The target is a DUF5666 domain-containing protein from Pseudomonadota, possibly a single domain of it, and the binder is a nanobody. The site is a patch of target strands with their neighbouring loops. All structures and outcomes here come from calculation rather than experiment.

Target sequence: MRLQSLAKGVIASGVLSFCAGAFAHHGDAGRFEESITSLTGTVVALQLVNPHSTIILDIPDENGNPVRWQAELTGVNNLSRSGWTRDTLKAGDRILVSGRLIKSGAPYINLSENARVVRMDTCEEIYRTRSEPVGPISCE

Starting nanobody: DVQLVESGGGLVQPGGSLRLSCAASESSFSRSDMAWYRQGPGEQRELVAVIELGGSASYADSVKGRFTISRDNAKNMVYLLMSNLRPEDTAVYYCNRVFGEPWGQGTQVTVSS

This is the structural model for those sequences.
């Protein structure tokens, strides 16, 4: 009876996986959620590299504890055309990032599509992809 | 998918108080900064308050000191406590993730003299 209950629990998880698998085809290749999420954090580093540049930032979790995140940008050539340099973001800068979370639940957000980055101290939008998330920008 | 249900609006006299509630689906609430917006008659929707995932709050100048935003992460709820209400606070109030879509139906707040 205990082994049968454990097997039923595993089967139930397998059924949920099949349902989740069916829904996973609503986004690109299934890696990222389709919906846009916005989060505010503190920059640790900007890594300008190909094929994808990365912002390393600390974002407080639901209990206020900092979690280290990676925010994936486009390549260096695209960012350079938008005026980015190594000094565009510095450690300690407070930014809002808006993009698509990775489905695995890792602290990783994709900013290559449907994305923005906003400096919270100046309320300046320093990055936007051509696909537009909707909504006003407002900083205090 | 985003599912947002606003409630708690109503008719109130100037100086009165209301508490708005937002029930959000887990997908629209989890790991997200949340906000209240409002849209007055003939106006564009404007940001009223933001509650960051970690609990930090910020407010539009017009409501500072009168409104308080909060969140209950266990219940996927966002609240807006409005006090010392004024006629210019009359609007449909909406909650959402910051920069989120789609919108809920909103909840009407009417402050009449």
């Amino acid at each position: 009876m205990r082994l049968q209950s454990l097997a039923k629990g595993v089967i139930a998880s397998g059924v949920l996986s099949f349902c989740a698998g069916a829904f996973a085809h609503h986004g690109d290749a299934g890696r990222f959620e389709e919906s846009i999420t916005s989060l505010t954090g503190t920059v640790v580093a900007l890594q300008l590299v190909n094929p994808h540049s990365t912002i390393i930032l600390d974002i407080p979790d639901e209990n206020g504890n900092p979690v280290r995140w990676q925010a994936e940008l486009t390549g260096v050539n695209n960012l350079s055309r938008s005026g980015w340099t190594r000094d565009t973001l510095k450690a300690g800068d407070r930014i809002l990032v808006s993009g698509r979370l990775i489905k695995s639940g890792a602290p990783y957000i994709n900013l290559s599509e449907n994305a923005r980055v906003v400096r919270m101290d100046t309320c300046e939008e320093i990055y936007r992809t051509r696909s537009e998330p909707v909504g006003p920008i407002s900083c205090e | 998918d985003v599912q947002l249900v606003e409630s708690g609006g109503g008719l109130v006299q100037p100086g009165g108080s209301l508490r708005l509630s937002c029930a959000a689906s887990e997908s629209s609430f989890s790991r997200s900064d949340m906000a209240w917006y409002r849209q007055g008659p003939g106006e564009q929707r404007e940001l009223v308050a933001v509650i960051e995932l970690g609990g930090s709050a910020s407010y539009a100048d017009s409501v500072k000191g009168r409104f308080t935003i909060s969140r209950d992460n266990a219940k996927n709820m966002v609240y807006l406590l409005m006090s010392n209400l004024r006629p210019e606070d009359t609007a449909v109030y909406y909650c959402n993730r910051v920069f989120g879509e789609p919108w809920g139906q909103g909840t009407q707040v009417t402050v009449s003299s």

Residues are numbered sequentially along each chain, not by an antibody scheme. The site centres on the target strand from Thr37 to Thr40, with Leu96, Ser98 and Arg116 on other strands. Each mutant is made from the working design, the best nanobody so far, and compared with it.

Q: Phe99 in CDR3 rests against the target's Leu96, Arg116 and Ile137. What does Phe99Asp do?

A: The mutant ranks far worse, with no reliable binding pose predicted. At this stage the design may depend on the ring's nonpolar contacts.

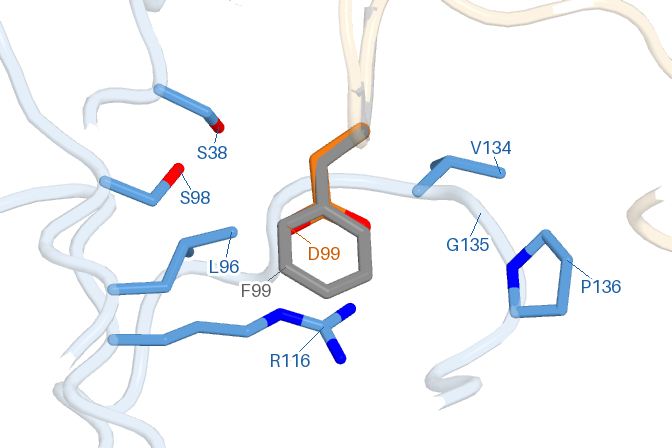
Phe99Asp overlaid on the earlier pose near target Leu96 and Arg116, with the old side chain gray, the new one orange and target residues blue. Dashes in these pictures mark polar contacts in a single prediction; the text counts only contacts that most of the models share.

Q: Phe99Ile/Glu101Ile replaces the same ring and a CDR3 glutamate that grazes target Val134. How does it fare?

A: Far worse, and its placement is uncertain. Branched isoleucine may be a poor substitute for a flat ring, but either substitution could be responsible.

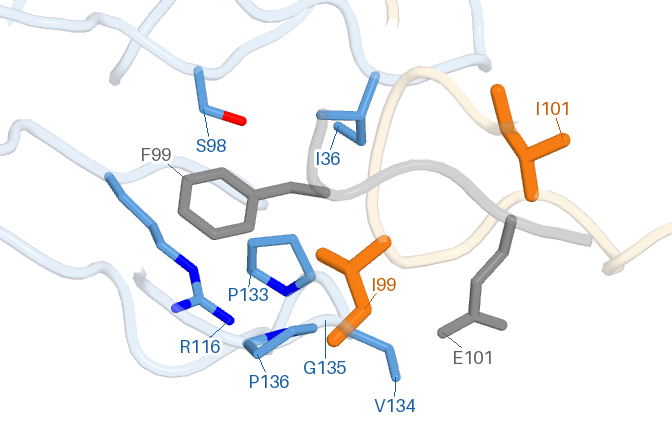
Phe99Ile/Glu101Ile overlaid on the earlier pose near target Arg116 and Val134.

Q: In CDR2, Glu52 lies against target Thr40 and forms a salt bridge with target Arg94, while Ser58 has no lasting contact. What about Glu52Ile/Ser58Asn?

A: It ranks better and becomes the working design. Ile52 keeps the Thr40 contact without the salt bridge, and Asn58 brushes target residues Ser138 to Glu140. The binder's Phe99 gains contact with target Ser98, and the binder's Asp61 is no longer close to target Glu140. Relief of that like-charge pairing may help, though neither substitution can be credited alone.

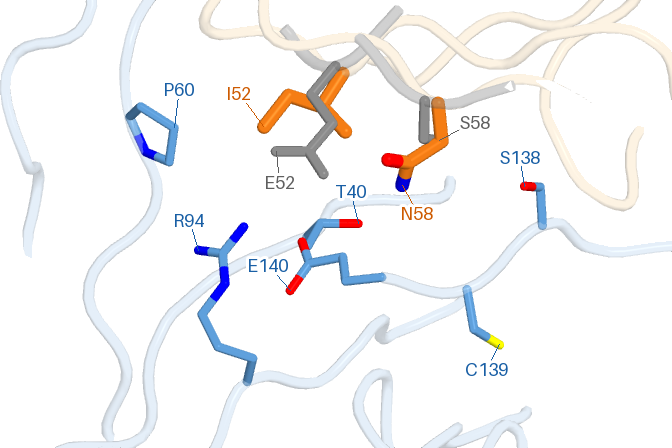
Glu52Ile/Ser58Asn with target Thr40, Arg94 and Glu140.

Q: Leu53Ile/Tyr59Gly alters two more CDR2 residues. Leu53 sits against target Leu39 and Asp61, and Tyr59 skims target Ser138. What follows?

A: The ranking is far worse, and no dependable pose emerges. Position 53 may need leucine's shape, or losing the tyrosine may loosen the nanobody's own structure.

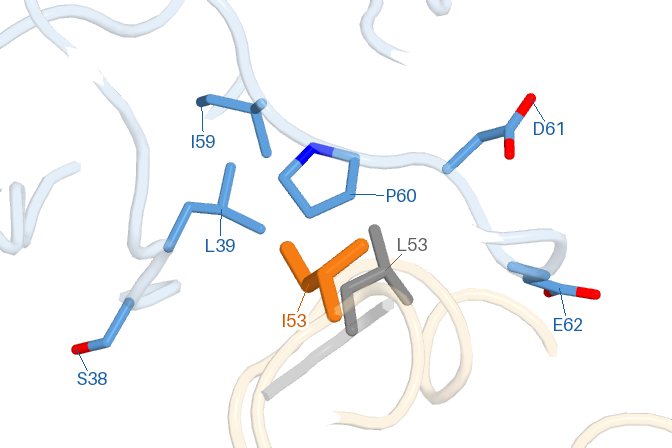
Leu53Ile overlaid on the earlier pose near target Leu39 and Asp61.

Q: Phe99 now touches the target's Leu96, Ser98, Arg116, Val134 and Gly135. How does Phe99Asp fare on this background?

A: Again it ranks far worse and cannot be placed with confidence. The design apparently still relies on the ring.

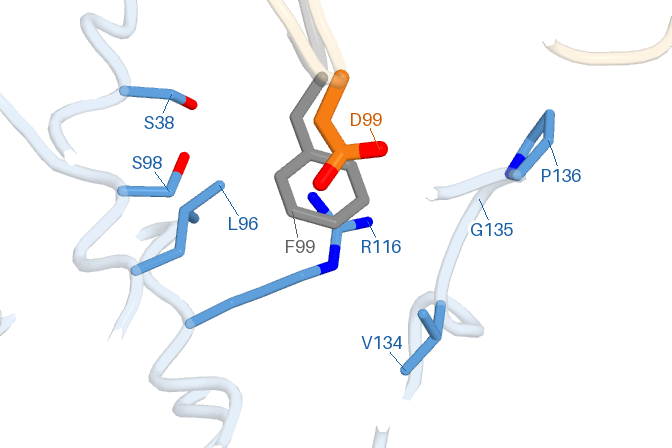
Phe99Asp overlaid on the earlier pose near target Leu96, Ser98 and Arg116.

Q: Gly54 in CDR2 lightly touches target Pro60, Asp61 and Gly64. Val98 in CDR3 lies against target Ser38 and hydrogen-bonds to it through its backbone. What happens with Gly54Ser/Val98Leu?

A: This pair ranks far worse, leaving the pose unresolved. Both residues grow, so crowding at either position is plausible.

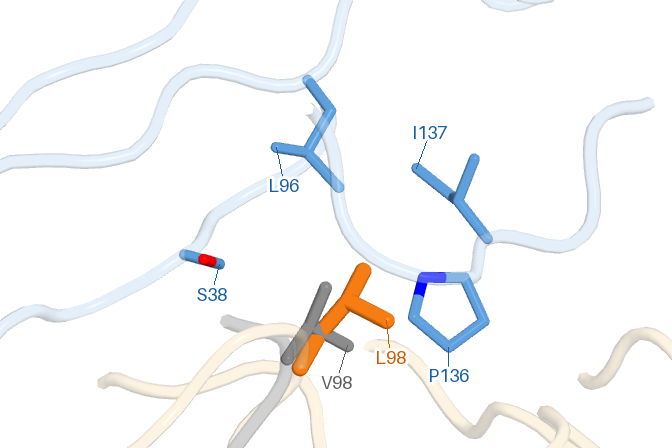
Val98Leu overlaid on the earlier pose near target Ser38 and Leu96.

Q: Ser32 in CDR1 hydrogen-bonds to the backbone of target Ser38. What is the effect of Ser32Gly?

A: The mutant ranks better and is carried forward. Gly32 makes only light contact with target Thr37, Ser38 and Leu39, and the binder's Leu53 loses its contact with Leu39. These contacts do not explain the gain. Perhaps glycine's small size and backbone freedom let CDR1 settle along the strand.

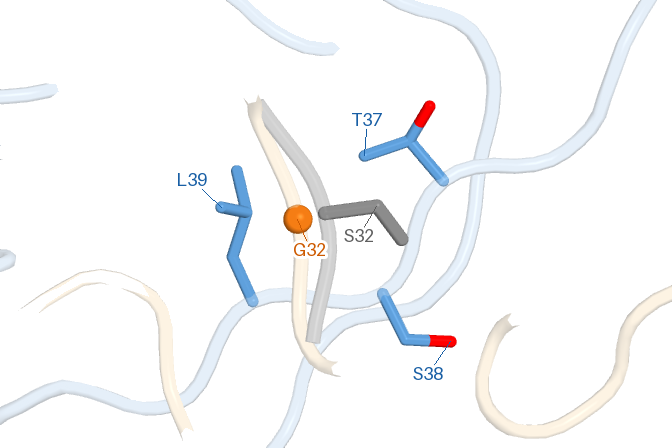
Ser32Gly with target Thr37, Ser38 and Leu39.

Q: In CDR2, Leu53 now leans on target Asp61, and Asn58 on target Glu140. Where does Leu53Ser/Asn58His rank?

A: Far worse, with no trustworthy pose. Serine gives up leucine's nonpolar bulk and histidine brings in a larger ring, and their effects cannot be separated.

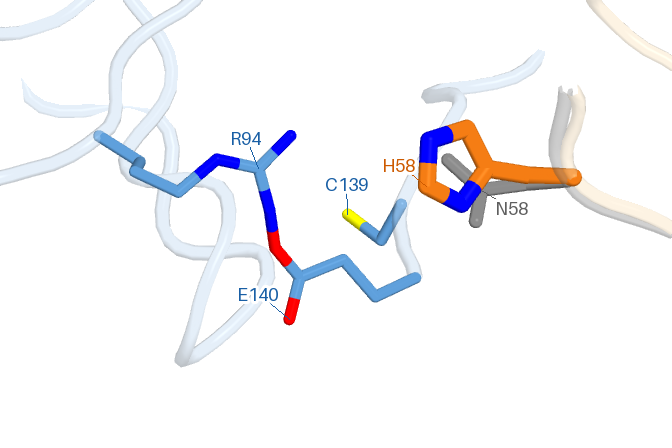
Asn58His overlaid on the earlier pose near target Arg94 and Glu140.

Q: Ile52 contacts target Thr40, while Arg97 in CDR3 hydrogen-bonds to target Ser35 and the backbone of target Ile36. What does Ile52Val/Arg97Ile do?

A: It ranks far worse. The nanobody shifts, Val52 hardly reaches Thr40, and Ile97 rests on Ile36 without arginine's hydrogen bonds. The binder's Leu53 also leaves target Asp61. Those bonds may fix the nanobody's position, although shortening residue 52 could matter too.

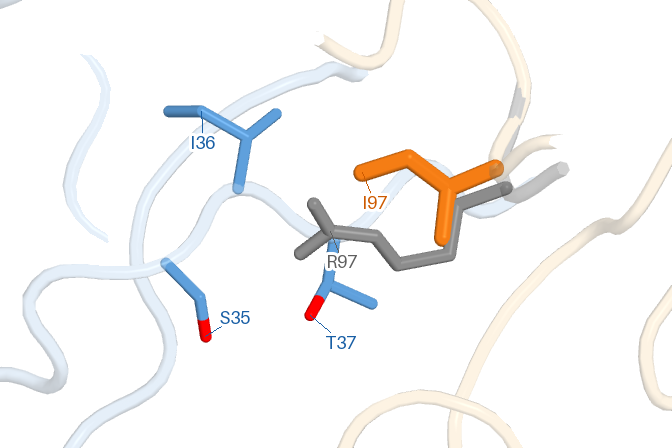
Arg97Ile with target Ser35, Ile36 and Thr37.

Q: With Gly32 in place, Phe99 contacts the target's Leu96, Arg116, Val118, Gly135 and Ile137. What does Phe99Asp do here?

A: It ranks about the same, and the working design stays. Asp99 hydrogen-bonds to target Ser98, forms salt bridges with target Arg116 and Arg130, and touches target Val134. These interactions seem to offset the lost ring. Only Ser32Gly separates this mutant from the previous Phe99Asp, so a change in CDR1 can alter what CDR3 tolerates.

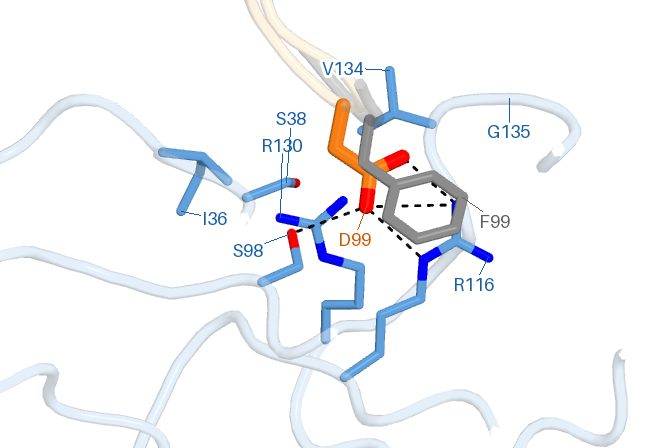
Phe99Asp with target Ser98, Arg116 and Arg130.

Q: Gly32 skims the target strand from Thr37 to Leu39, and Leu53 meets target Asp61. How does Gly32Ile/Leu53Tyr fare?

A: The result is far worse, and the prediction settles on no clear pose. Isoleucine may crowd the strand, or tyrosine may be too large for the space beside Asp61.

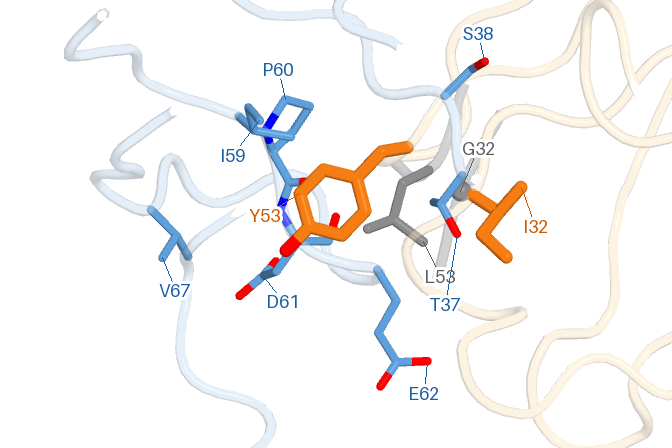
Gly32Ile/Leu53Tyr overlaid on the earlier pose near target Ser38 and Asp61.

Q: Gly32Val/Gly100Ile replaces that same glycine and one in CDR3 that grazes target Val134. What is the outcome?

A: It ranks far worse, without a convincing placement. Side chains that branch next to the backbone take up room and restrict loop shape, which could hurt at either position.

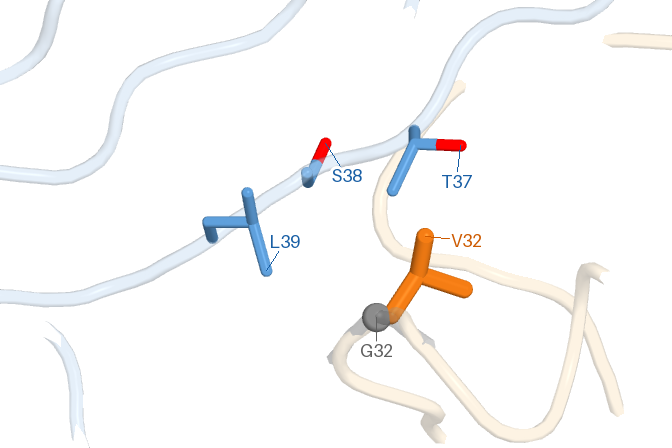
Gly32Val overlaid on the earlier pose near target Thr37, Ser38 and Leu39.

Q: Gly54 lies at the edge of target Pro60, Asp61 and Gly64, and Val98 sits on target Ser38. What about Gly54Lys/Val98Ser?

A: The ranking is far worse and the pose uncertain. Lysine might complement the target's Asp61 in charge, but there may be no room for it. Serine also gives up valine's nonpolar surface, so the cause remains open.

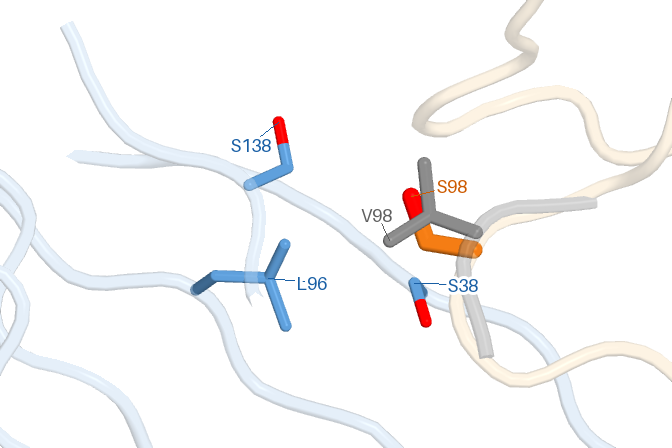
Val98Ser overlaid on the earlier pose near target Ser38 and Leu96.

Q: Gly100 makes only slight contact with target Val134. What does Gly100Thr do alone?

A: It ranks worse. Thr100 brushes target Ile36 instead and gains no firm interaction. CDR3 probably benefits from glycine's flexibility here.

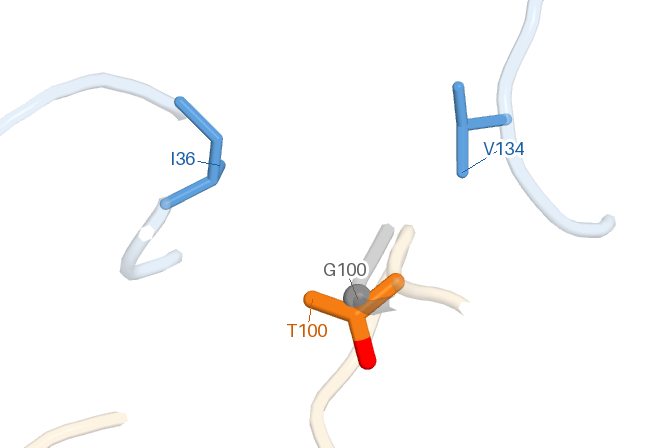
Gly100Thr with target Ile36 and Val134.

Q: Phe99Met puts a flexible chain where the ring meets target Leu96, Arg116, Val118, Gly135 and Ile137. How does it compare?

A: Methionine ranks worse. It keeps the contacts with Leu96, Arg116 and Ile137 but loses Val118 and Gly135. It seems to cover less of the patch without adding polar bonds in return.

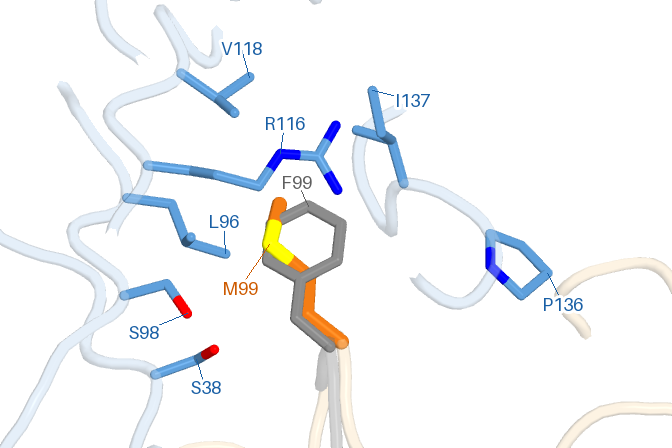
Phe99Met with target Leu96, Arg116, Val118 and Ile137.

Q: Ser28Gly/Phe99Ser removes that ring along with a CDR1 serine that just reaches target Ser35. What results?

A: The ranking is essentially unchanged, so the working design stays. Gly28 has no persistent contact, and Ser99 lies against target Ile36. New hydrogen bonds join the binder's Tyr37 to the backbone of target Pro136, and the binder's Arg97 to target Thr37. They may compensate for the missing ring.

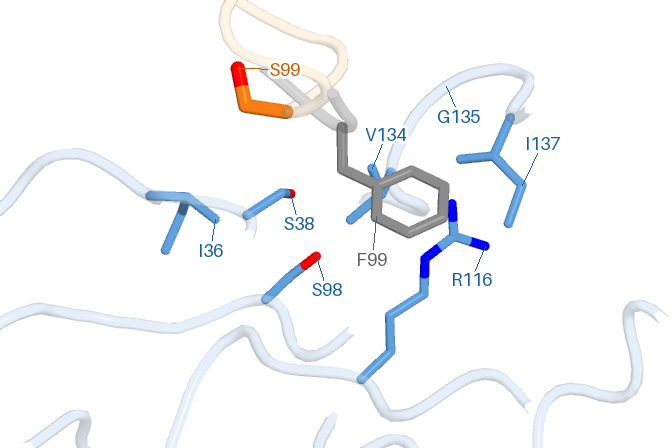
Phe99Ser with target Ile36, Ser98 and Arg116.

Q: Val98 touches target Ser38 and bonds to it through its backbone. What does the extra carbon of Val98Ile do?

A: The mutant ranks worse. Ile98 keeps both interactions, so the contacts offer no explanation. The space may simply fit valine more closely.

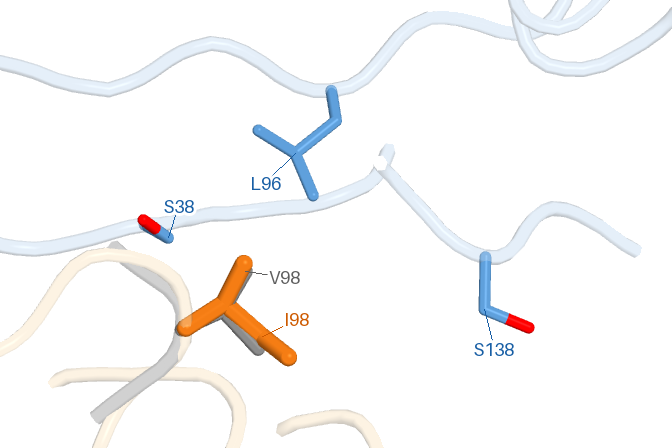
Val98Ile with target Ser38, Leu96 and Ser138.

Q: Ser30 in CDR1 has no stable target contact, and Phe99 still covers the patch around target Leu96, Arg116 and Ile137. How does Ser30Thr/Phe99Asp fare?

A: It ranks better and becomes the working design. Asp99 hydrogen-bonds to target Ser98, forms a salt bridge with target Arg116, and makes a backbone hydrogen bond to target Arg130. Thr30 has no stable contact either. Since Phe99Asp alone is neutral on this background, Thr30 appears to contribute indirectly, perhaps by shaping CDR1.

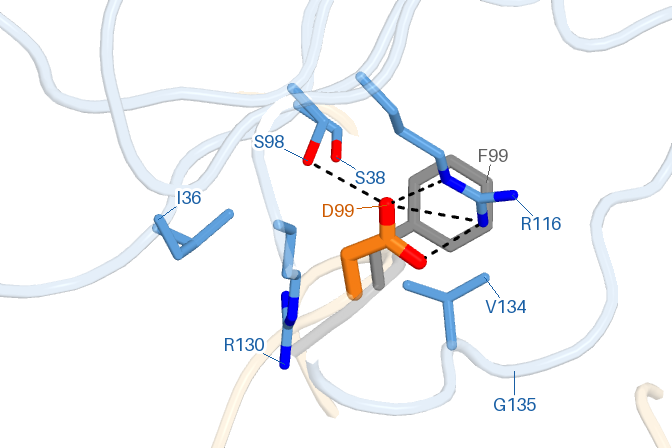
Phe99Asp with target Ser98, Arg116 and Arg130.

The best design overall is this last mutant, which carries Ser30Thr/Ser32Gly/Glu52Ile/Ser58Asn/Phe99Asp. It ranks far better than the start, and its interface is predicted with confidence.

Final nanobody: DVQLVESGGGLVQPGGSLRLSCAASESSFTRGDMAWYRQGPGEQRELVAVIILGGSANYADSVKGRFTISRDNAKNMVYLLMSNLRPEDTAVYYCNRVDGEPWGQGTQVTVSS

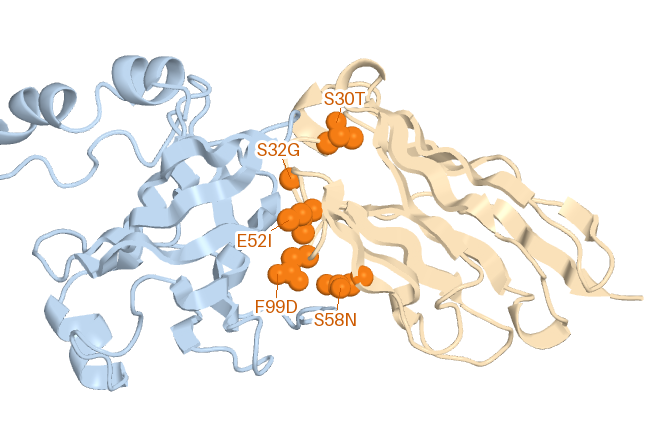
The final complex, with the target pale blue, the binder pale orange and side chains that differ from the start as orange spheres.

The predictions favor a binder that hydrogen-bonds along the target segment from Ser35 to Thr40. The binder's Asp33, never varied, pairs backbone to backbone with target Ser38 and bonds to target Thr40. Its Arg97 supplies long polar reach to target Ser35 and Ile36, and its compact Val98 fits against target Ser38. Around this core, the binder's Ile52 and Leu53 offer medium-sized nonpolar side chains to the target's Thr40, Asp61 and Glu62, though neither position is tested alone.

At binder position 99, the predictions favor a carboxylate facing target Ser98 and Arg116 when Gly32 and Thr30 are present. Before Gly32 is introduced, phenylalanine ranks far better than aspartate there. They also favor keeping glycine at binder positions 32 and 100, and less certainly at 54. The changes to avoid are enlarging Val98, putting methionine at 99 and, on the evidence of a paired substitution, removing Arg97's hydrogen bonds.